Minibinder design against an alphaproteobacterial dihydroneopterin aldolase/epimerase domain-containing protein

The starting design is a 63-residue minibinder that lays one of its strands alongside a strand of its target, a dihydroneopterin aldolase/epimerase domain-containing protein from Alphaproteobacteria. None of these binders has been made or assayed, so every structure and binding effect here is a prediction.

Target sequence: MIPSPHFQILVREVAVALPVGGRTTDLDVRVNLRLGTSVTGPFTGDPDDINLTVDYSCIVRHILGPFRDEGPFVDADTLARTLGRFIFAFDGRILTQRIGIHSPADPGFTCQIELERD

Starting design: MTLDEALRIALNDAKYRGAPATVKSRIVDGKLRAYVRFEHEGNIIEYLLDDKGIVNIYIYKPQ

Here is the predicted structure of the unmutated complex.
Amino acid sequence: MIPSPHFQILVREVAVALPVGGRTTDLDVRVNLRLGTSVTGPFTGDPDDINLTVDYSCIVRHILGPFRDEGPFVDADTLARTLGRFIFAFDGRILTQRIGIHSPADPGFTCQIELERD
Amino acid sequence: MTLDEALRIALNDAKYRGAPATVKSRIVDGKLRAYVRFEHEGNIIEYLLDDKGIVNIYIYKPQ
């Protein structure tokens, strides 16, 4: 089996307060995105074109701001899946995601999911 | 994608954001790897590059 080349975007920590489980909870959100080498297609454009990569800043800003308006979330799993839907819709070049949710103040409040584009 | 093309993409990302970038390289397992690092909106952005292109982009807070 030939391993597929891949390109990852790894957001290590986004600290945000979100409405989950009936209260506003301080969370650390981690997002690992995997893109295939063909996501940008054959290189046919100017290598100075920023559109050759995914705009990770828009994803981070979404988590920090508008994402709360898709809440309140019943639990961390629902939160993570809702975020994953936004990210897949944001950029079609994203193939898979790993999303981690963790509360520093509540060690039992944790979730990690892996998502594949249908 | 070549290392040179990946370097230009990473440096132009920093330029687009108005951020000064640092570039370092090293030989790992006989292959040249490059690292491009800059700051944007309170995060450190770090590209890991090799002879096949962009390997990873890390986004994390300064310590």

The binder's fourth strand pairs with the target through backbone hydrogen bonds from Val55, Ile57 and Ile59 to target Gln8, Leu10 and Arg12. Nearby, target Tyr56 sits on a helix, surrounded by binder Asp13, Arg17, Ile45, Ile57 and Ile59. Binder Arg17 also forms a salt bridge with target Asp55, and binder Glu41 forms one with target Arg61. Each trial alters the template, meaning the best design so far, and is judged against it.

Trial 1 is N12F/I59M. Binder Asn12, in the first helix, only grazes target Pro47 and Asp48, while Ile59 pairs with the target strand and packs against target Val11 and Tyr56. Predicted affinity is much lower, and the variant has no reliable pose. Methionine is more flexible than isoleucine and less inclined to form a strand, which may matter here, but the bulky phenylalanine could equally be responsible.

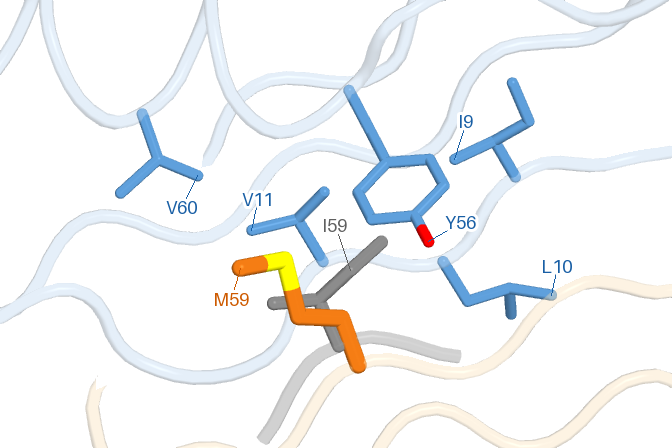
I59M near target Val11 and Tyr56, with the old side chain in gray, the new one in orange and target residues in blue. Throughout, dashed lines are the polar contacts of just the one model drawn; the text follows the consensus of the predictions, so the two can differ.

Trial 2 makes the single substitution E41V in a binder loop, where the glutamate forms its salt bridge with target Arg61. The change is expected to hurt. Val41 finds no lasting contact, and binder Asn56 also loses its hydrogen bond to target Gln8. The simplest inference is that a short hydrocarbon cannot replace a carboxylate beside an arginine.

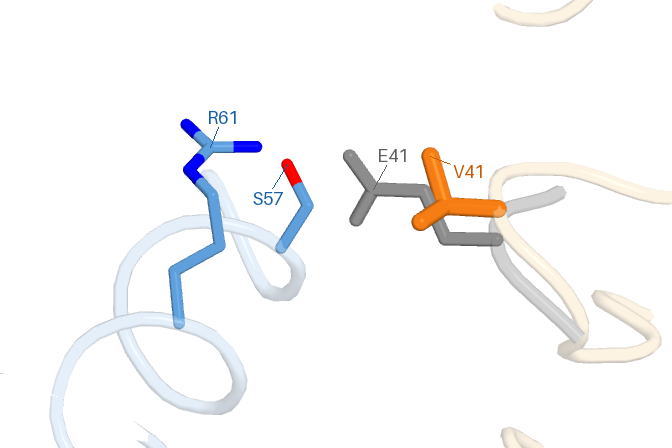
E41V with target Ser57 and Arg61.

Trial 3, V55T/I57V, alters the pairing strand. Binder Val55 bonds through its backbone to target Gln8, and Ile57 packs on target Phe7, Ile9 and Tyr56. The pair is computed to be unfavorable. Thr55 no longer makes the backbone bond, and Val57, a carbon shorter, keeps its pairing but no longer reaches Tyr56. The bond from binder Asn56 to Gln8 goes too. Looser packing along the strand probably outweighs a new contact between binder Arg8 and target Pro47.

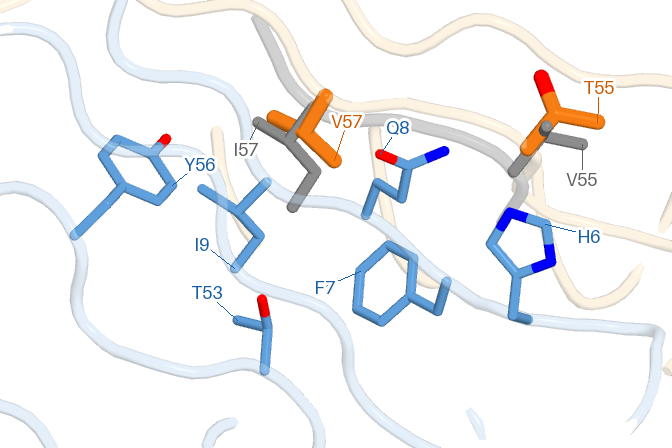
I57V and V55T with target Phe7, Gln8, Ile9 and Tyr56.

Trial 4 continues along that strand with Y58D/I59Y. Binder Tyr58 lies against target Leu10 and Arg12, and Ile59 against target Val11 and Tyr56. Predicted affinity is lower. Yet Asp58 gains a salt bridge to Arg12, and Tyr59 keeps the old contacts while reaching target Val60. The only hydrogen bond lost is from binder Asn56 to target Gln8. Aspartate's poor fit to strands may contribute, but the contacts do not clearly explain the result.

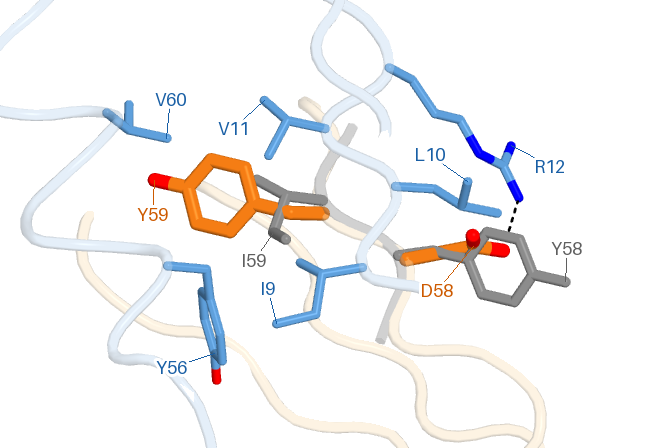
I59Y and Y58D with target Leu10, Val11, Arg12, Tyr56 and Val60.

Trial 5 puts E5D/R17N into the first helix. Binder Glu5 has no consistent partner, whereas Arg17 bridges to target Asp55, hydrogen-bonds to target Tyr56 and Ser57, and packs on that tyrosine. These substitutions are expected to hurt. Asp5 picks up target Phe43, but Asn17 holds none of the arginine's contacts. Losing that reach and positive charge is the likelier cause.

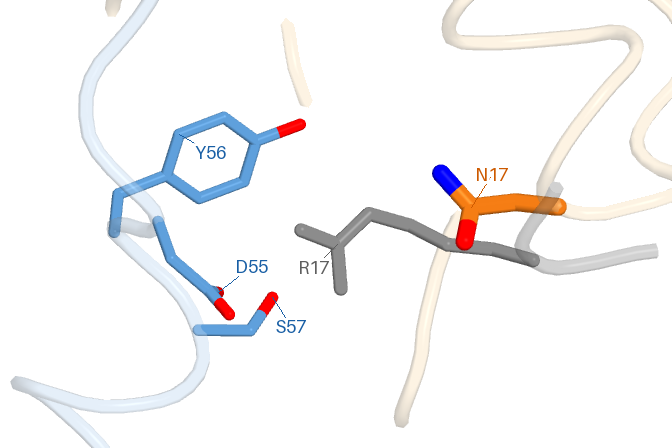
R17N with target Asp55, Tyr56 and Ser57.

Trial 6 is K52D/I54T. Binder Lys52, in the loop before the pairing strand, makes no stable contact, and Ile54 packs on target Phe7. Predicted affinity is higher, and this variant becomes the template. Asp52 brushes target Ser4 and Pro5, while Thr54 packs on target His6 and hydrogen-bonds to its backbone. Binder Val55 now adds a backbone bond to His6 and takes over the packing on Phe7. The gain plausibly comes from extending the pairing toward the target's N-terminus, though neither substitution is tested alone.

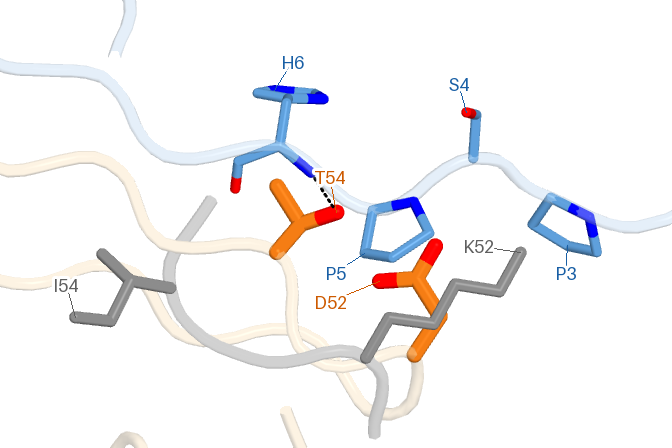
I54T and K52D with target Ser4, Pro5 and His6, the old binder superposed on the new pose.

Trial 7 combines E41Q/N56K. Binder Glu41 holds the salt bridge to target Arg61, and Asn56 hydrogen-bonds to target Gln8 and packs on target Leu10. The combination is computed to be strongly unfavorable. Gln41 retains only a neutral hydrogen bond to Arg61, Lys56 packs on Gln8 and Leu10 without bonding, and binder Thr54 loses its bond to target His6. Weakened polar contacts at both sites may add up.

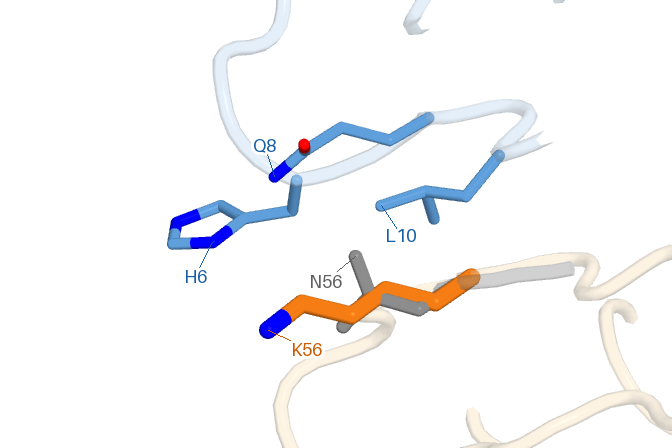
N56K with target His6, Gln8 and Leu10.

In trial 8, D13K/I45H changes neighbors of target Tyr56. Binder Asp13 hydrogen-bonds to it and packs against it, and Ile45 leans on it from the third strand. Predicted affinity is far lower, with no dependable placement of the binder. Lysine cannot accept a hydrogen bond as aspartate does, and histidine is more polar than isoleucine, so either could spoil the tyrosine's surroundings.

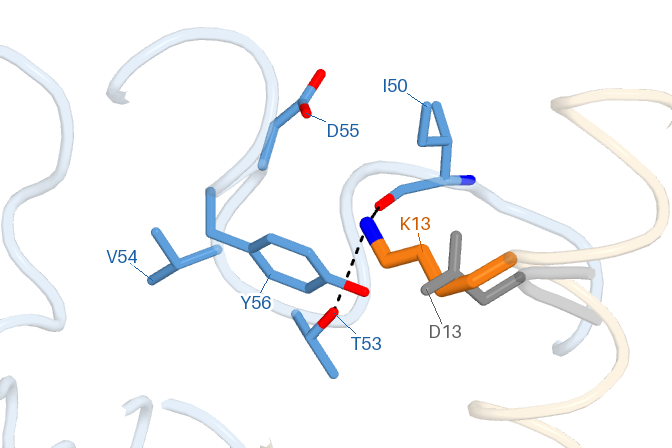
D13K with target Ile50, Asp55 and Tyr56.

Trial 9 tests F38Q alone. Binder Phe38, on the second strand, has only marginal contact with target Tyr56. The substitution is expected to hurt badly, and the pose becomes uncertain. So small a contact hardly accounts for this. The ring may instead support the binder's own core and the side chains that meet the tyrosine.

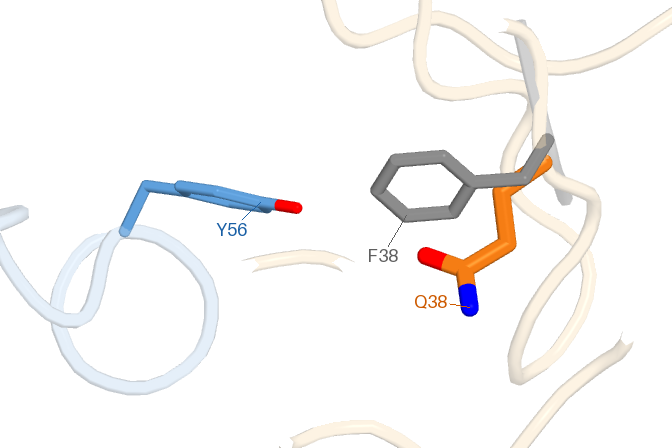
F38Q with target Tyr56.

Trial 10 is T54H/N56Y. Binder Thr54 hydrogen-bonds to the backbone of target His6, and Asn56 to target Gln8. The result is computed to be unfavorable. Both new rings pack, binder His54 on target His6 and binder Tyr56 on target Gln8 and Leu10, but both hydrogen bonds are gone. This stretch seems to prefer small polar groups at the right distance over added surface.

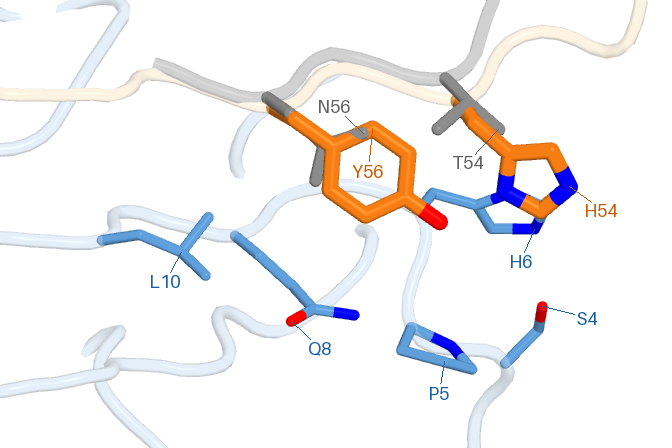
N56Y and T54H with target His6, Gln8 and Leu10.

Trial 11 introduces R17Y/Y58W. Binder Arg17 engages target Asp55, Tyr56 and Ser57, while Tyr58 covers target Leu10 and Arg12. Predicted affinity is much lower. The binder adopts a different pose, in which Tyr17 merely skims target Arg61 and Leu64, and Trp58 keeps only Arg12. As in trial 5, removing the arginine is a likely cause, although the larger ring at 58 may contribute.

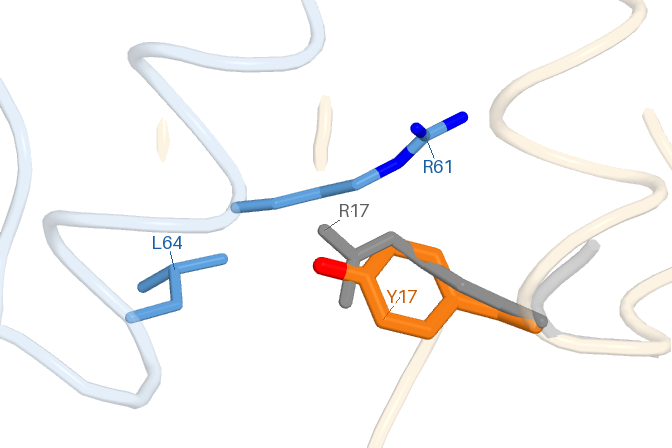
R17Y with target Arg61 and Leu64, the old binder superposed on the new pose.

Trial 12 makes Y47F/N56A. Binder Tyr47, on the third strand, lightly touches target Thr53 and Tyr56, and Asn56 contacts target Gln8 and Leu10. Together the substitutions are expected to hurt. Phe47 only grazes the tyrosine, Ala56 scarcely reaches its neighbors, and the bond from binder Thr54 to target His6 disappears. Every replacement of Asn56 tried loses the Gln8 hydrogen bond, which suggests a shared cause, though each comes with another substitution.

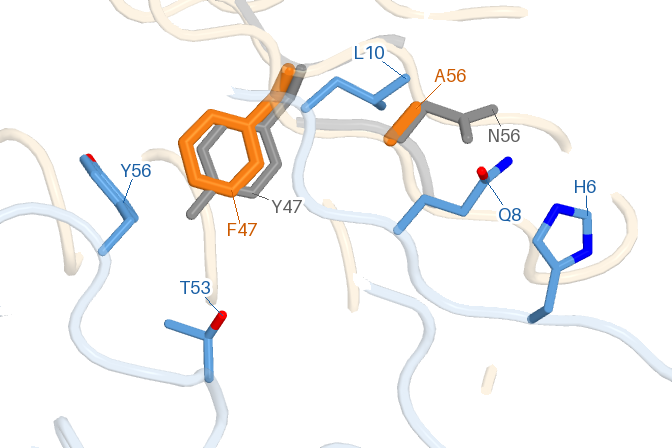
N56A and Y47F with target Gln8, Leu10, Thr53 and Tyr56.

Trial 13 is R8N/I45F. Binder Arg8, in the first helix, rests on target Pro47, and Ile45 on target Tyr56. The variant is computed to be highly unfavorable and cannot be placed with confidence. Both histidine and phenylalanine at 45 accompany this kind of result, so a ring may not fit beside the tyrosine. The loss of Arg8 remains an alternative explanation.

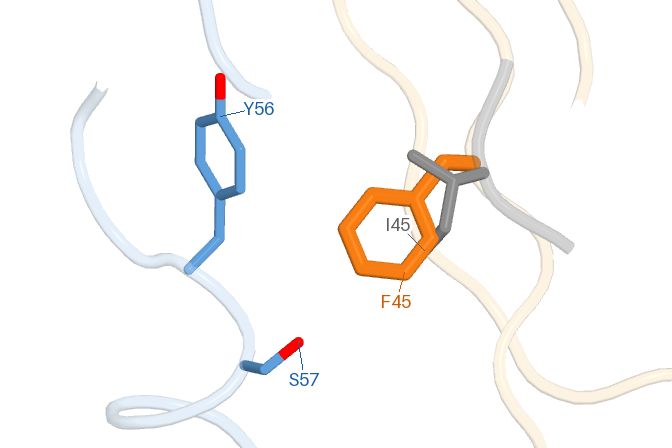
I45F with target Tyr56 and Ser57.

Trial 14 pairs I9L/Y58F. In the present template, binder Ile9 has no persistent target contact, and Tyr58 packs on target Leu10 and Arg12. Predicted affinity is higher, so both substitutions pass into the template. Leu9 reaches target Phe7, while Phe58 keeps the same partners without a hydroxyl. Leucine suits helices and branches farther from the backbone, which may explain the new packing, but its share of the gain is unknown.

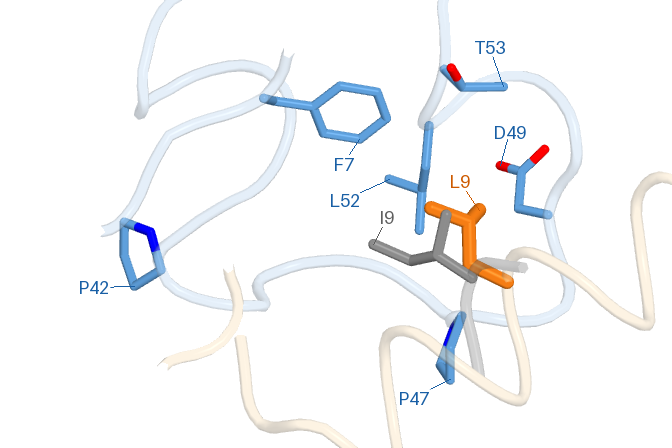
I9L with target Phe7, Pro47, Leu52 and Thr53.

Trial 15 is the single substitution V55L. Binder Val55 pairs with target His6 and Gln8 and packs on target Phe7. Leucine here is expected to hurt. It keeps those contacts, but binder Thr54 loses its bond to His6 and Phe58 leaves target Arg12. New contacts from binder Asn12 to the target Pro47 backbone and from Thr54 to Gln8 apparently do not compensate. The larger side chain may nudge the strand out of position.

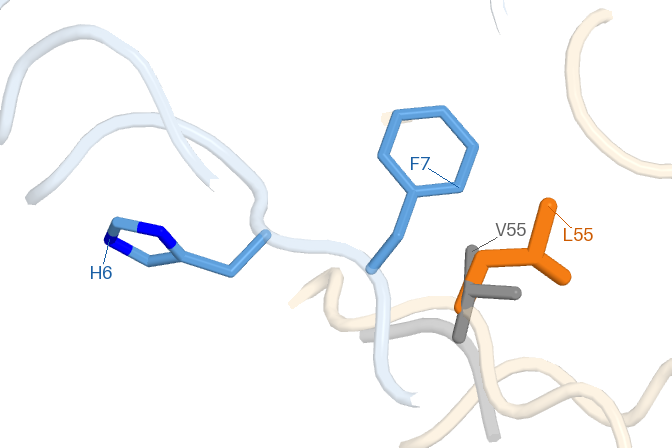
V55L with target His6 and Phe7.

Trial 16 tries L9A/F38Y. Binder Leu9 packs on target Phe7, and Phe38 sits just within reach of target Tyr56. Predicted affinity is far lower. Ala9 loses Phe7 and only brushes target Leu52. Tyr38 gains a hydrogen bond to target Tyr56, and binder Asn12 one to the target Pro47 backbone, but binder Asp13 stops packing on the tyrosine. A gap at 9 or an intruding hydroxyl at 38 could each outweigh the new bonds.

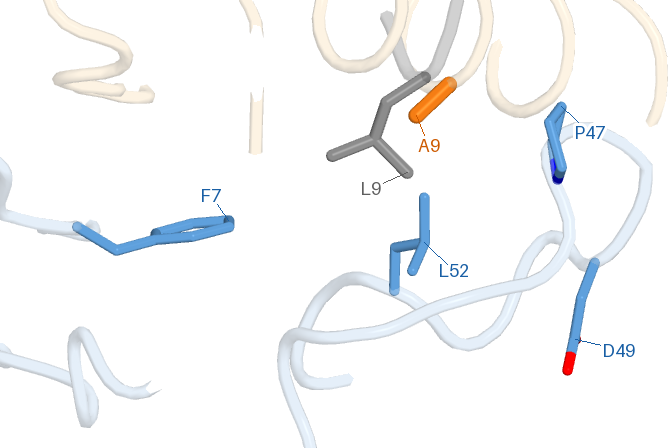
L9A with target Phe7, Pro47, Asp49 and Leu52.

Trial 17 makes Y47W, where the binder's tyrosine has only light contact with target Thr53 and Tyr56. The substitution is computed to be favorable and joins the template. Trp47 packs on target Phe7 and Thr53, and binder His40 gains a hydrogen bond to target Ser57. This gain belongs to one substitution, probably because the broader indole fills space that tyrosine leaves open.

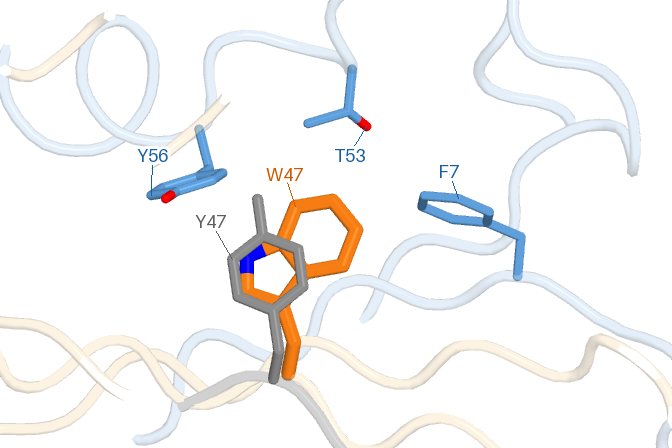
Y47W with target Phe7, Thr53 and Tyr56.

Trial 18 is D13S/T54I. Binder Asp13 hydrogen-bonds to target Tyr56, and Thr54 to the backbone of target His6. The pair is expected to hurt greatly, and no trustworthy pose emerges. Serine may be too short to replace the carboxylate, and isoleucine has no hydroxyl to offer His6. The starting design has Ile54 and a defined interface, so suspicion falls more on position 13, without settling the matter.

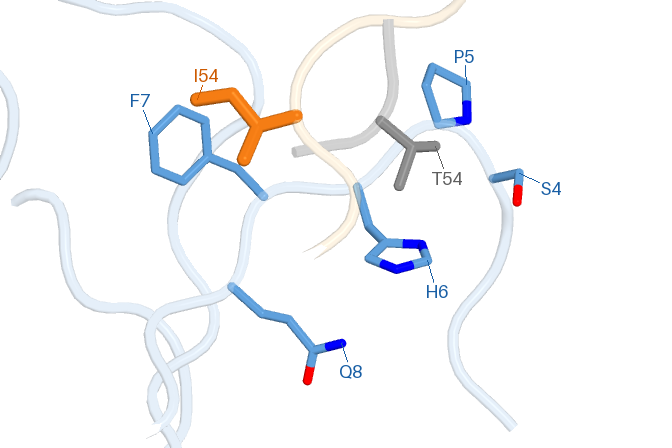
T54I with target Pro5, His6 and Phe7, the variant superposed on the earlier design's pose.

The best design overall comes from trial 17 and carries I9L/Y47W/K52D/I54T/Y58F. Its predicted affinity is much higher than that of the starting design, and its interface is modelled with confidence.

Final design: MTLDEALRLALNDAKYRGAPATVKSRIVDGKLRAYVRFEHEGNIIEWLLDDDGTVNIFIYKPQ

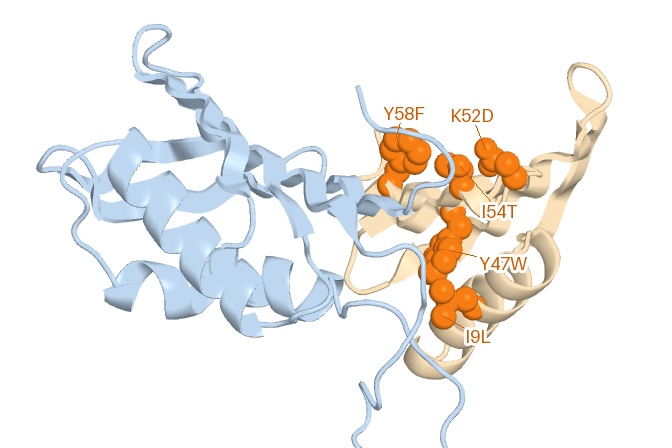
The final complex, with the target in pale blue, the binder in pale orange and side chains that differ from the start as orange spheres.

The predictions favor a binder that pairs along the target from His6 to Arg12. On that strand they prefer branched hydrophobic side chains at binder Val55, Ile57 and Ile59, small polar ones at Thr54 and Asn56, and a modest aromatic at Phe58 over target Leu10. Target Phe7 is best served by hydrophobic packing from binder Leu9 and Trp47, with Trp47 the only gain shown in isolation. Around target Tyr56, the favored arrangement is a carboxylate at binder 13, an arginine at 17 that also reaches target Asp55, and an isoleucine at 45, with Phe38 kept close by. Target Arg61 calls for an acidic partner such as binder Glu41.

The predictions argue against removing those charges, putting rings at binder 45, making 38 polar, enlarging 55, or trading the hydrogen bonds at 54 and 56 for bulk, although much of this evidence comes from paired substitutions. They also caution against judging a substitution by a new salt bridge or hydrogen bond alone, since several variants gain one and still have lower predicted affinity.